The target was an RNA-binding protein from Pseudomonadota, possibly a single domain of it: MRILTLNLIGTYFHQIKAGTKTFEFRLRTPYWRTRLEGRTYDMVRVCWGYPKKGDAEREILIPWLGFEEQTIEHEHFGDLPVDVFAIRVRAEGSGTPRTH

The starting antibody Fv, numbered sequentially along each chain, was: VH: EVQLVQSGAEVKKPGESLKISCKGSGYYKFHDWIGWVRQMPGKGLEWMGLIEPFDSDVEYSPSFQGQVTISADKSITTAYLQWSSLKASDTAMYYCARKNDLPHGGFNSWGQGTLVTVSS VL: DIVMTQTPLSSPVTLGQPASISCRSSQSLDESSDYVELSWLQQRPGQPPRLLIYEVSSRYSGVPDRFSGSGAGTDFTLKISRVEAEDVGVYYCMQEEQSPYTFGGGTKVEIK

A model of the two together, with the target as the first chain:
């Protein structure tokens, strides 16, 4: 089983848990290219911070739903648009196309 | 491009309080974790605790729980380590380190250190 | 807590010769993901630690290719293929797999 782990602040962890957050972003660096380009996973481990293993309050498993490349403008990344991998963290309803 | 700049060296007496700082530059956005590490004279590295400044989510190493307070002020991108009553055994170098996996893994940025000397 | 044990404590090395540093964890680091959060740090005399290797074997930006990491499970190794004068210092392994993060006791590399 191949699992991608993502460590998030509590605010974003709870948004994923509540189903209100669609994407989790990472910068398109060599580090993240290696993790994502040409790779497939079975599951994503979404963590609130860096918990001990098996801490059910701070960890959820969701299916791997792929990613897409985006250019976004976000105050947390500065004044200029940035290139990101947008990792899908919310399952779509039936009939909605998925991206990888 | 992200730097951690720590407050200057301190010379204190036992029983005094102290709060040292670790200020970052660049983007400390919603994926920053700041750790504190103690290095006693001539010794190795000891993990003290970890703070996520956006939500003020703090975790202490068991060895340091109740011995220090870790806090942050996200509005000025600064993390703090503080003692209510210093002991001579608190004499050490204290480092802060940043983990932000948006661009890279690991604790990829370290402060220059703050030397704390506690003696009568 | 995961205890990290380093050997040797001191590694005197002739310039240009290899050095090998071992790190053993008290329990298997998580292998259910595609990566293991095991790092190597270098602390030169009078300087703060710096990241050399993350995720067992990945060199951090600007780290010379004479440094390499390997291992799995509980056993990890840092190698310096040809020791240079600037490599003098103390090397620490560090697990970041789970909190609290823990360090090995350190290995002093020095020129003999």
């Amino acid at each position: 089983m191949r699992i991608l782990t993502l460590n998030l602040i509590g605010t974003y962890f709870h948004q994923i848990k509540a189903g209100t957050k669609t994407f989790e972003f990472r910068l398109r660096t060599p580090y993240w290219r290696t993790r994502l380009e040409g790779r497939t996973y079975d599951m994503v481990r979404v963590c609130w911070g860096y918990p001990k293993k098996g801490d059910a309050e701070r960890e959820i498993l969701i299916p791997w739903l792929g990613f897409e490349e985006q250019t976004i403008e976000h105050e947390h990344f500065g004044d200029l648009p940035v290139d990101v991998f947008a990792i899908r963290v919310r399952a779509e309803g039936s009939g909605t196309p998925r991206t990888h | 491009e992200v730097q951690l700049v720590q407050s200057g060296a301190e010379v204190k007496k036992p029983g005094e309080s102290l709060k040292i700082s670790c200020k970052g530059s660049g983007y400390y956005k919603f994926h920053d974790w700041i750790g504190w590490v103690r290095q006693m004279p001539g010794k190795g590295l000891e993990w003290m605790g970890l703070i996520e400044p956006f939500d003020s989510d703090v975790e202490y190493s068991p060895s340091f729980q109740g011995q220090v307070t870790i806090s942050a002020d996200k509005s000025i991108t600064t993390a703090y380590l503080q003692w209510s009553s210093l002991k001579a055994s608190d004499t050490a170098m204290y480092y802060c380190a940043r983990k932000n996996d948006l661009p890279h893994g690991g604790f990829n940025s370290w402060g220059q250190g703050t030397l704390v000397t506690v003696s009568s | 807590d995961i205890v990290m044990t380093q050997t040797p404590l001191s590694s005197p090395v002739t310039l240009g010769q290899p050095a090998s540093i071992s790190c053993r964890s008290s329990q298997s680091l998580d292998e259910s993901s595609d990566y293991v959060e095991l790092s190597w740090l270098q602390q030169r005399p009078g300087q703060p630690p710096r990241l050399l290797i993350y995720e067992v074997s990945s060199r951090y930006s600007g780290v010379p290719d004479r440094f390499s990491g390997s291992g799995a499970g509980t056993d990890f190794t840092l190698k310096i293929s040809r020791v240079e004068a600037e490599d003098v210092g103390v090397y620490y392994c560090m697990q970041e797999e789970q909190s609290p993060y823990t360090f090995g006791g350190g290995t002093k590399v020095e020129i003999k």

Every structure and effect on binding described here was a computational prediction, not a measurement.

## Candidate 1

The mutations were heavy-chain Trp33 to Leu and Phe54 to His. Trp33 had rested against target Leu8, Ile9, Gly49 and Tyr50, and Phe54 against Ile9. The variant was predicted to bind worse than the starting design. Leu33 kept only target Tyr50, His54 added target His76, and the binder shifted, perhaps for want of the broad tryptophan ring.

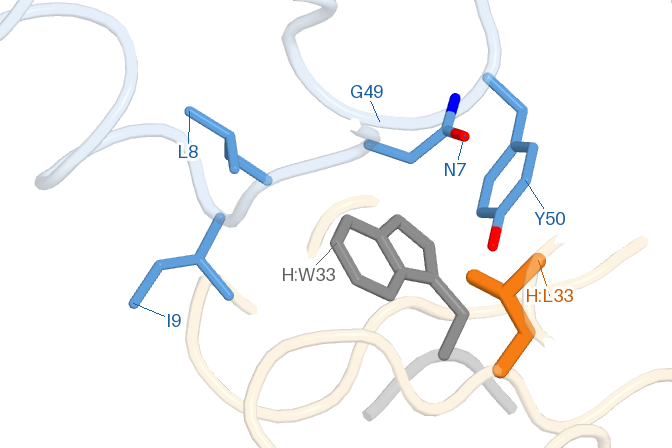
Heavy-chain Trp33 to Leu, with the old side chain gray, the new one orange, and target residues including Leu8, Ile9 and Tyr50 blue. In every panel, a dashed line is a polar contact in that particular model; only those that persist from model to model count as bonds in the text.

## Candidate 2

Heavy-chain Phe30 to Val replaced a ring touching target Ile9 and His76. With it in the sequence, predicted affinity was essentially unchanged, and the starting design stayed. Valine met target Tyr12 and His76, apparently an even trade.

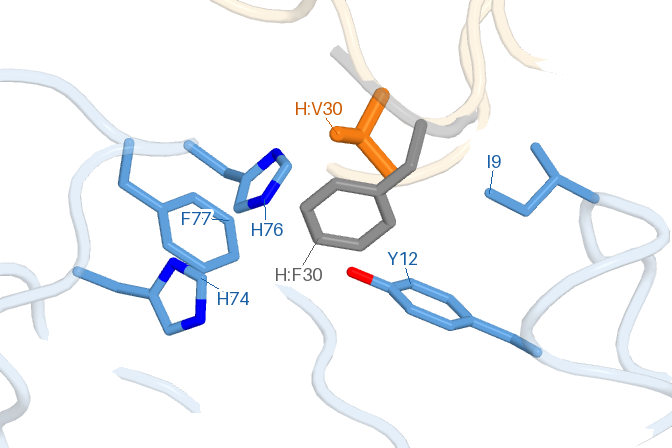
Heavy-chain Phe30 to Val beside target Ile9, Tyr12 and His76.

## Candidate 3

Heavy-chain Asp57 to Asn came with light-chain Ser32 to Glu. Asp57 had a hydrogen bond to target Trp48 and a salt bridge to target Arg58; Ser32 hydrogen-bonded to target Arg45. Modelling suggested that the pair hindered recognition. Those bonds disappeared, and although other heavy-chain residues took up target Trp48 and Arg58, they seemingly fell short of compensating.

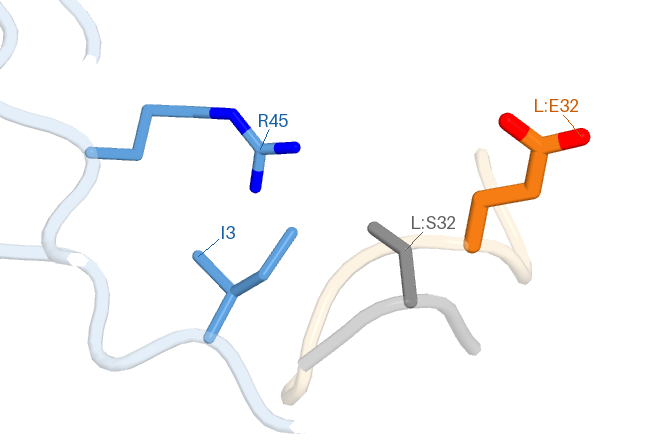
Light-chain Ser32 to Glu near target Ile3 and Arg45.

## Candidate 4

This candidate combined heavy-chain Leu102 to Gly with light-chain Tyr35 to Phe. Leu102 had nestled against target Arg26, Leu27 and Phe77, its backbone bonding to Leu27 and Trp32. Tyr35 touched target Arg35 and hydrogen-bonded to the Thr5 backbone. The variant was predicted to bind far worse. Phe35 lost that bond but kept target Arg35, while glycine only grazed the surface, probably leaving CDR-H3 poorly anchored.

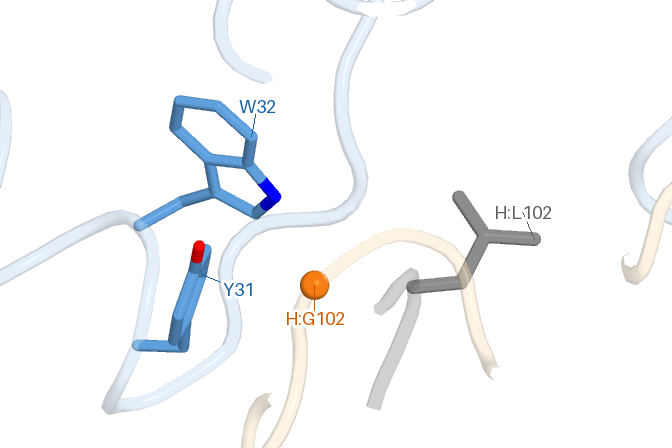
Heavy-chain Leu102 to Gly near target Tyr31 and Trp32, with the old binder overlaid on the new pose.

## Candidate 5

Heavy-chain His104 to Leu altered a contact with target Tyr31, and light-chain Asp30 to Leu replaced a salt-bridge partner of target Arg45 and Lys53. With both in place, computed affinity stayed about level, and neither was kept. Leu104 still met target Tyr31, while Leu30 made no lasting contact, suggesting those salt bridges contributed little.

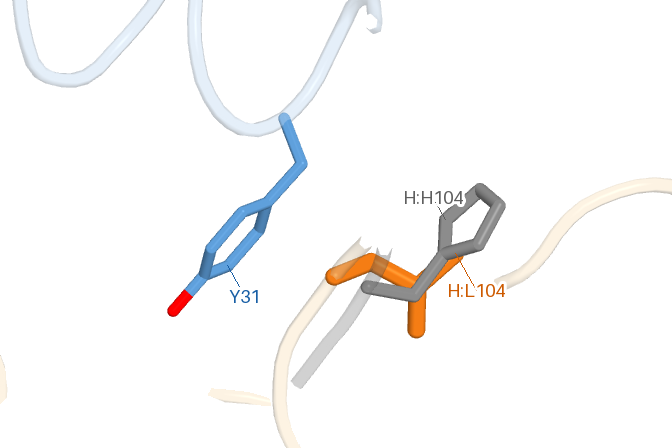
Heavy-chain His104 to Leu beside target Tyr31.

## Candidate 6

The light-chain mutations were Asp34 to Gly and Glu97 to Leu. Asp34 had touched target Tyr41 and paired with Arg39, while Glu97 paired with target Lys53. Modelling suggested that they severely hindered recognition. No reliable pose emerged, so the loss of acids facing basic target residues was only a possible cause.

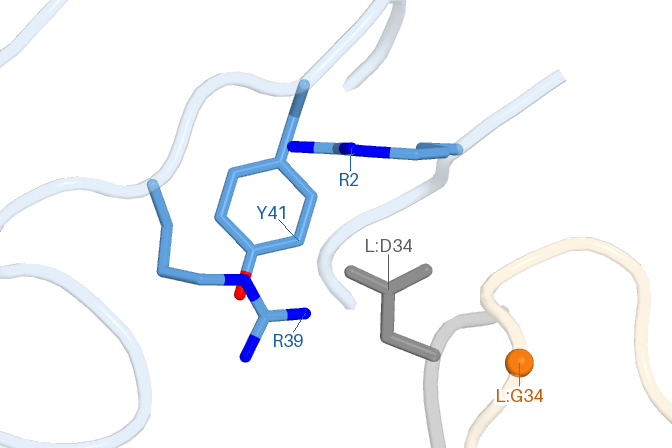
Light-chain Asp34 to Gly, overlaid on the earlier pose, near target Arg2, Arg39 and Tyr41.

## Candidate 7

Heavy-chain Glu52 to Asp accompanied light-chain Glu37 to Trp. Glu52 had lain against target Ile9, and Glu37 just brushed target Arg35. The variant was predicted to bind far worse. It could not be placed with confidence, so contacts offered no explanation.

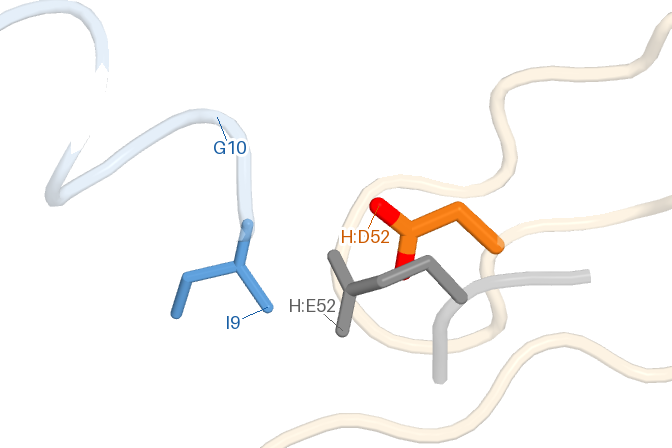
Heavy-chain Glu52 to Asp beside target Ile9 and Gly10.

## Candidate 8

The heavy-chain mutations were Tyr27 to Trp and Trp33 to Leu. Tyr27 had skimmed target Glu75, His76 and Phe77; Trp33 covered target Leu8, Ile9, Gly49 and Tyr50. Once both were in, expected affinity was much lower. The pose was uncertain, but Leu33, shared with candidate 1, was a plausible contributor.

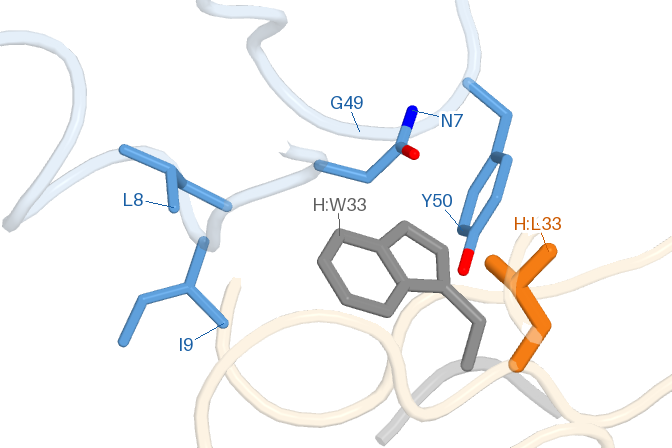
Heavy-chain Trp33 to Leu among target Leu8, Ile9, Gly49 and Tyr50.

## Candidate 9

Heavy-chain Pro103 to Leu and Gly105 to Met both fell in CDR-H3. Pro103 had touched target Leu27 and bonded through its backbone to target Thr29; Gly105 scarcely reached target Tyr31. Modelling suggested poorer recognition. Leu103 kept target Leu27 and Met105 met target Thr29, but heavy-chain Asp101 lost its bonds to target Arg26 and Trp32. Proline and glycine may have set the loop's shape.

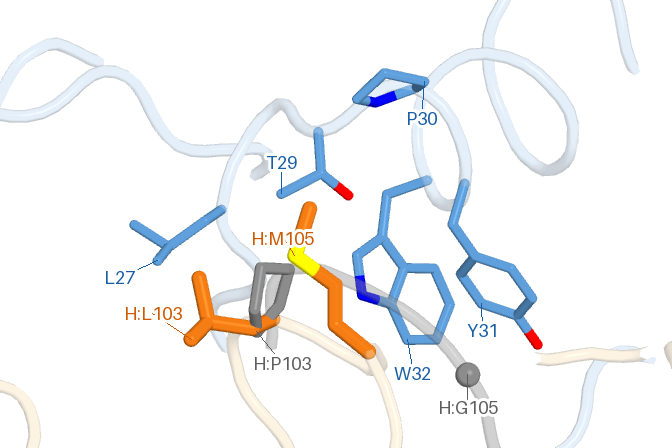
Heavy-chain Pro103 to Leu and Gly105 to Met near target Leu27, Thr29 and Tyr31.

## Candidate 10

Heavy-chain Trp33 to Tyr changed the ring over target Leu8, Ile9, Gly49 and Tyr50, while light-chain Glu97 to Leu replaced the acid paired with target Lys53. The variant was predicted to bind worse. Tyr33 bonded to the target Leu8 backbone but packed only against Tyr50, and Leu97 found no steady partner. Either the smaller ring or the missing salt bridge could have been responsible.

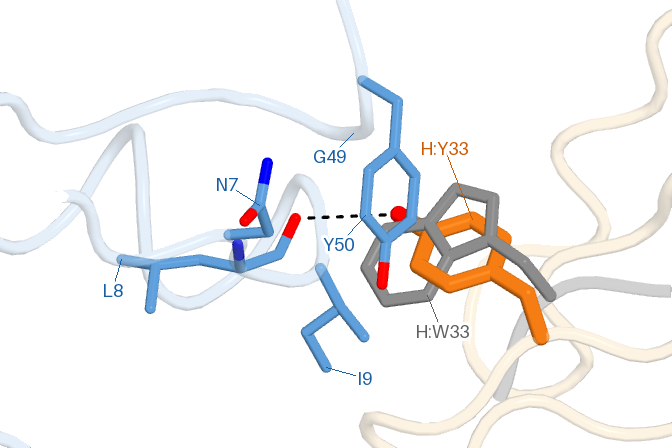
Heavy-chain Trp33 to Tyr beside target Leu8, Ile9 and Tyr50.

## Candidate 11

Heavy-chain Lys99 to Met was paired with light-chain Tyr101 to Phe. Lys99 had leaned on target Tyr50, which Tyr101 hardly reached. With both present, predicted affinity was higher, and this became the running best. Both new side chains packed against target Tyr50. Shedding a charge and a hydroxyl probably suited that aromatic ring, though neither mutation was tested alone.

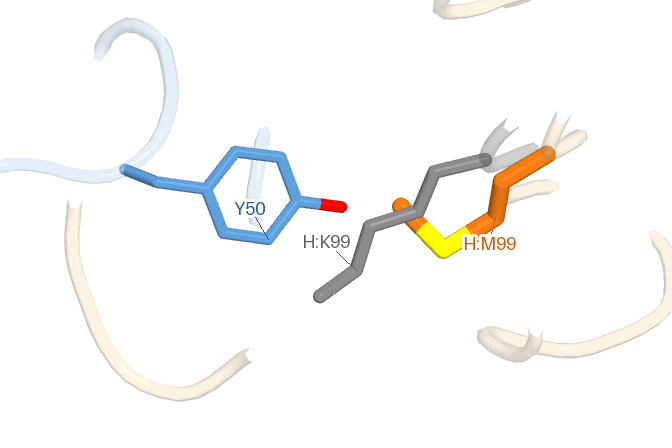
Heavy-chain Lys99 to Met beside target Tyr50.

## Candidate 12

Light-chain Phe101 to Leu replaced the ring now lying against target Tyr50. Modelling suggested that this hindered recognition relative to the new running best. Leucine made no stable contact, implying that the position needed the ring's reach as well as a nonpolar side chain.

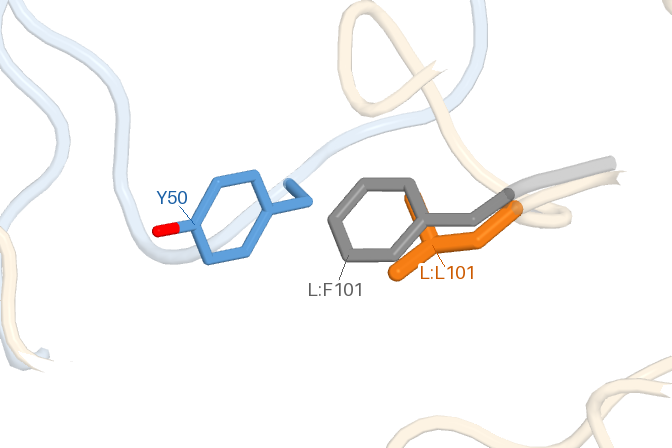
Light-chain Phe101 to Leu near target Tyr50.

## Candidate 13

Heavy-chain Leu102 to Ser came with light-chain Ser33 to Leu. Leu102 had sat against target Arg26, Leu27 and Phe77, whereas Ser33 only brushed target Ile3 and Thr5. The variant was predicted to bind worse. Ser102 merely grazed target Trp32, and Leu33 held no contact. As with glycine, lost nonpolar bulk at heavy-chain 102 seemed the likelier cause.

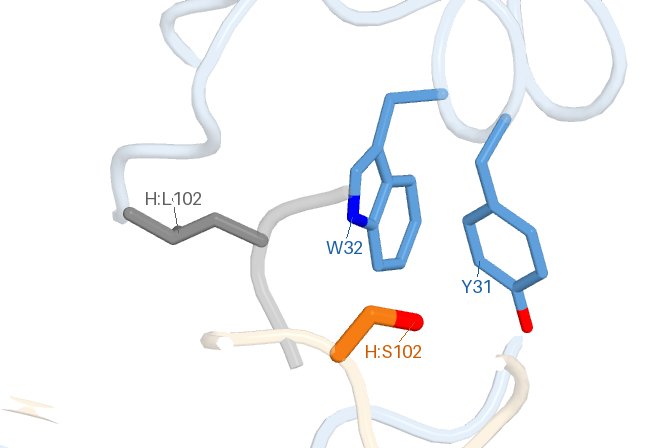
Heavy-chain Leu102 to Ser near target Tyr31 and Trp32, with the old binder overlaid on the new pose.

## Candidate 14

The light-chain mutations were Ser32 to Asp and Ser99 to Val. Ser32 had touched target Arg45 and bonded through its backbone to target Thr5; Ser99 shared a backbone hydrogen bond with target Tyr50. With both introduced, computed affinity was about the same, and the running best stood. Asp32 loosened its contacts while Val99 kept its bond and added packing on target Tyr50, possibly offsetting the loss.

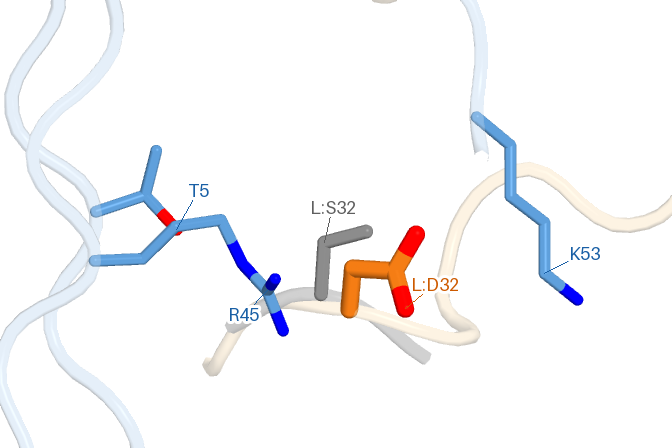
Light-chain Ser32 to Asp near target Thr5, Arg45 and Lys53.

## Candidate 15

Heavy-chain Asp101 to Thr joined light-chain Tyr35 to Phe. Asp101 had hydrogen-bonded to target Tyr50 and, through its backbone, Trp32. Tyr35 lay against target Arg35 and Tyr41, bonding to Arg39 and the Thr34 backbone. Modelling suggested that the pair enhanced recognition, making this the running best. Thr101 kept the bond to target Trp32, and Phe35 packed against target Arg35, Arg39 and Tyr41. Burying less polar groups may have helped, and the result pointed to Gly102 as candidate 4's main problem.

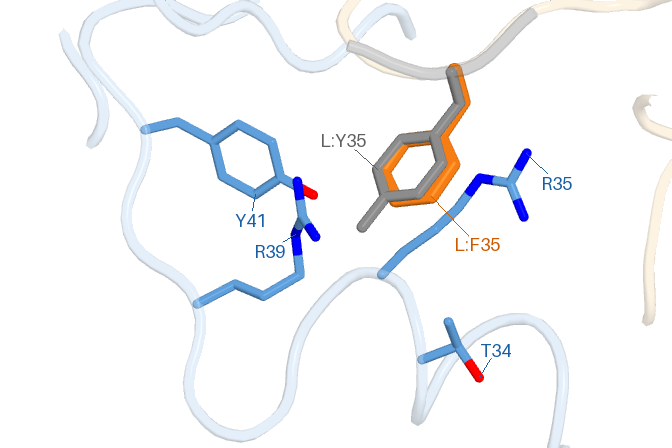
Light-chain Tyr35 to Phe among target Thr34, Arg35, Arg39 and Tyr41.

## Candidate 16

Heavy-chain Phe30 to Val returned, with the ring now touching target Tyr12, His74 and His76. The variant was predicted to bind better and became the running best. Valine fitted among target Ile9, Tyr12, His76 and Phe77. Heavy-chain Tyr28 reached target Leu27 and Phe77, and heavy-chain Lys29 gained a backbone bond with target His76. The smaller residue probably let CDR-H1 settle closer, a benefit that, given candidate 2, seemed to depend on the intervening mutations.

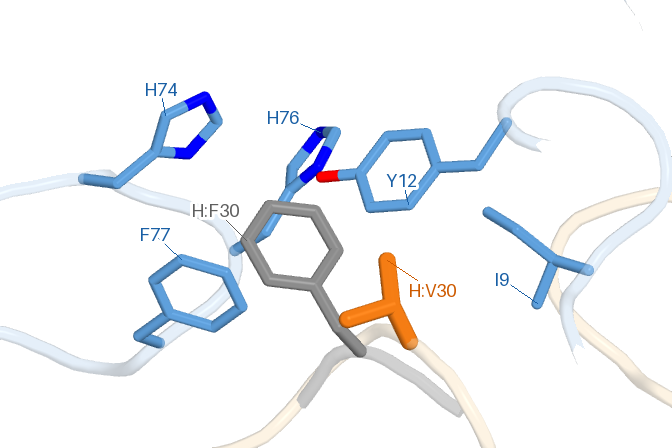
Heavy-chain Phe30 to Val among target Ile9, Tyr12, His76 and Phe77.

## Candidate 17

Heavy-chain Leu102 to Ile altered the contact with target Arg26, Leu27 and Phe77, and light-chain Phe101 to His the one with target Tyr50. Once both were in, expected affinity was much lower. Ile102 lost both packing and backbone bonding with target Leu27, and the new heavy-chain Tyr28 contacts and Lys29 bond went too. His101 still met target Tyr50. Isoleucine's branching near the backbone or histidine's polarity could have been at fault.

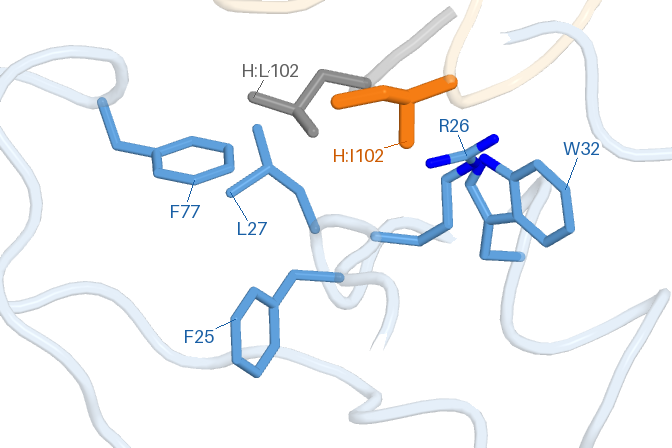
Heavy-chain Leu102 to Ile beside target Arg26, Leu27, Trp32 and Phe77.

## Candidate 18

Heavy-chain His31 to Gln accompanied light-chain Ser33 to Asp. His31 had touched target Leu8, Ile9 and Tyr12, bonding to Glu24, Arg26 and the Ile9 backbone; Ser33 skimmed target Ile3 and Thr5. Modelling suggested little effect on recognition, and neither was kept. Gln31 retained only target Leu8 and the Ile9 bond, but new hydrogen bonds, including one from the Asp33 backbone to target Arg39, may have compensated.

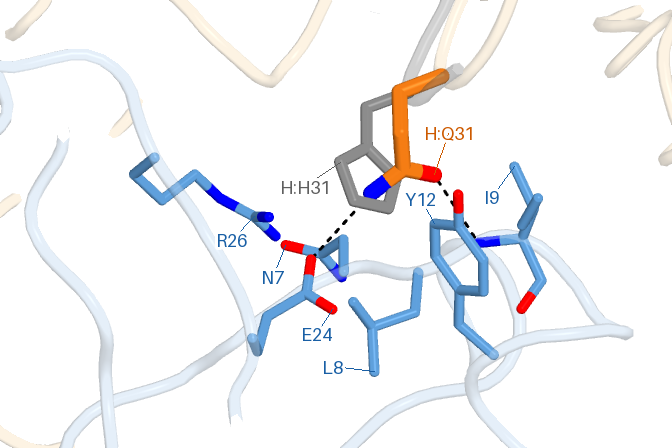
Heavy-chain His31 to Gln near target Leu8, Ile9, Glu24 and Arg26.

## The overall best design

Candidate 16 was the overall best, with a confidently modelled interface and far better predicted binding than the start. It carried heavy-chain Phe30 to Val, Lys99 to Met and Asp101 to Thr, plus light-chain Tyr35 to Phe and Tyr101 to Phe.

Its sequence was: VH: EVQLVQSGAEVKKPGESLKISCKGSGYYKVHDWIGWVRQMPGKGLEWMGLIEPFDSDVEYSPSFQGQVTISADKSITTAYLQWSSLKASDTAMYYCARMNTLPHGGFNSWGQGTLVTVSS VL: DIVMTQTPLSSPVTLGQPASISCRSSQSLDESSDFVELSWLQQRPGQPPRLLIYEVSSRYSGVPDRFSGSGAGTDFTLKISRVEAEDVGVYYCMQEEQSPFTFGGGTKVEIK

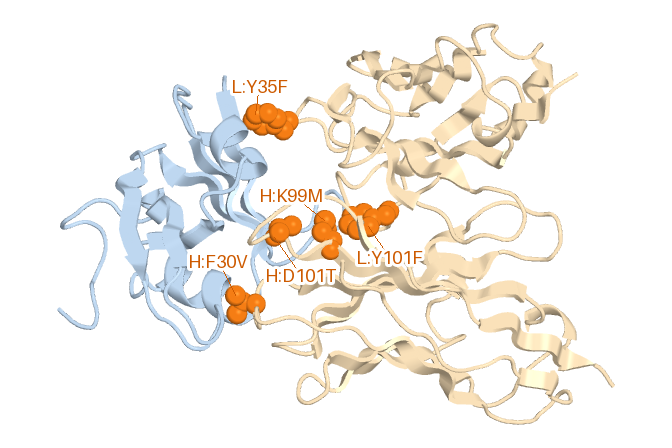
The final complex, with the target pale blue, the binder pale orange and the mutated side chains as orange spheres.

## What the predictions favored

The predictions favored nonpolar packing around target Tyr50, supplied by heavy-chain Trp33 and Met99 and light-chain Phe101. Heavy-chain Leu102 appeared to be another anchor, against target Arg26, Leu27 and Phe77. Heavy-chain Thr101 and light-chain Phe35 were favored as a pair, and in that background so was a compact valine at heavy-chain 30. Designs keeping the acids at heavy-chain 57 and light-chain 34 and 97 fared better, whereas light-chain Asp30 seemed dispensable.

The clearest substitution to avoid was leucine at light-chain 101, which was tested alone. On the less certain evidence of paired mutations, the predictions also disfavored shrinking heavy-chain Trp33, replacing heavy-chain Leu102 even with isoleucine, changing heavy-chain Pro103 and Gly105 together, and combining heavy-chain Asp52 with light-chain Trp37.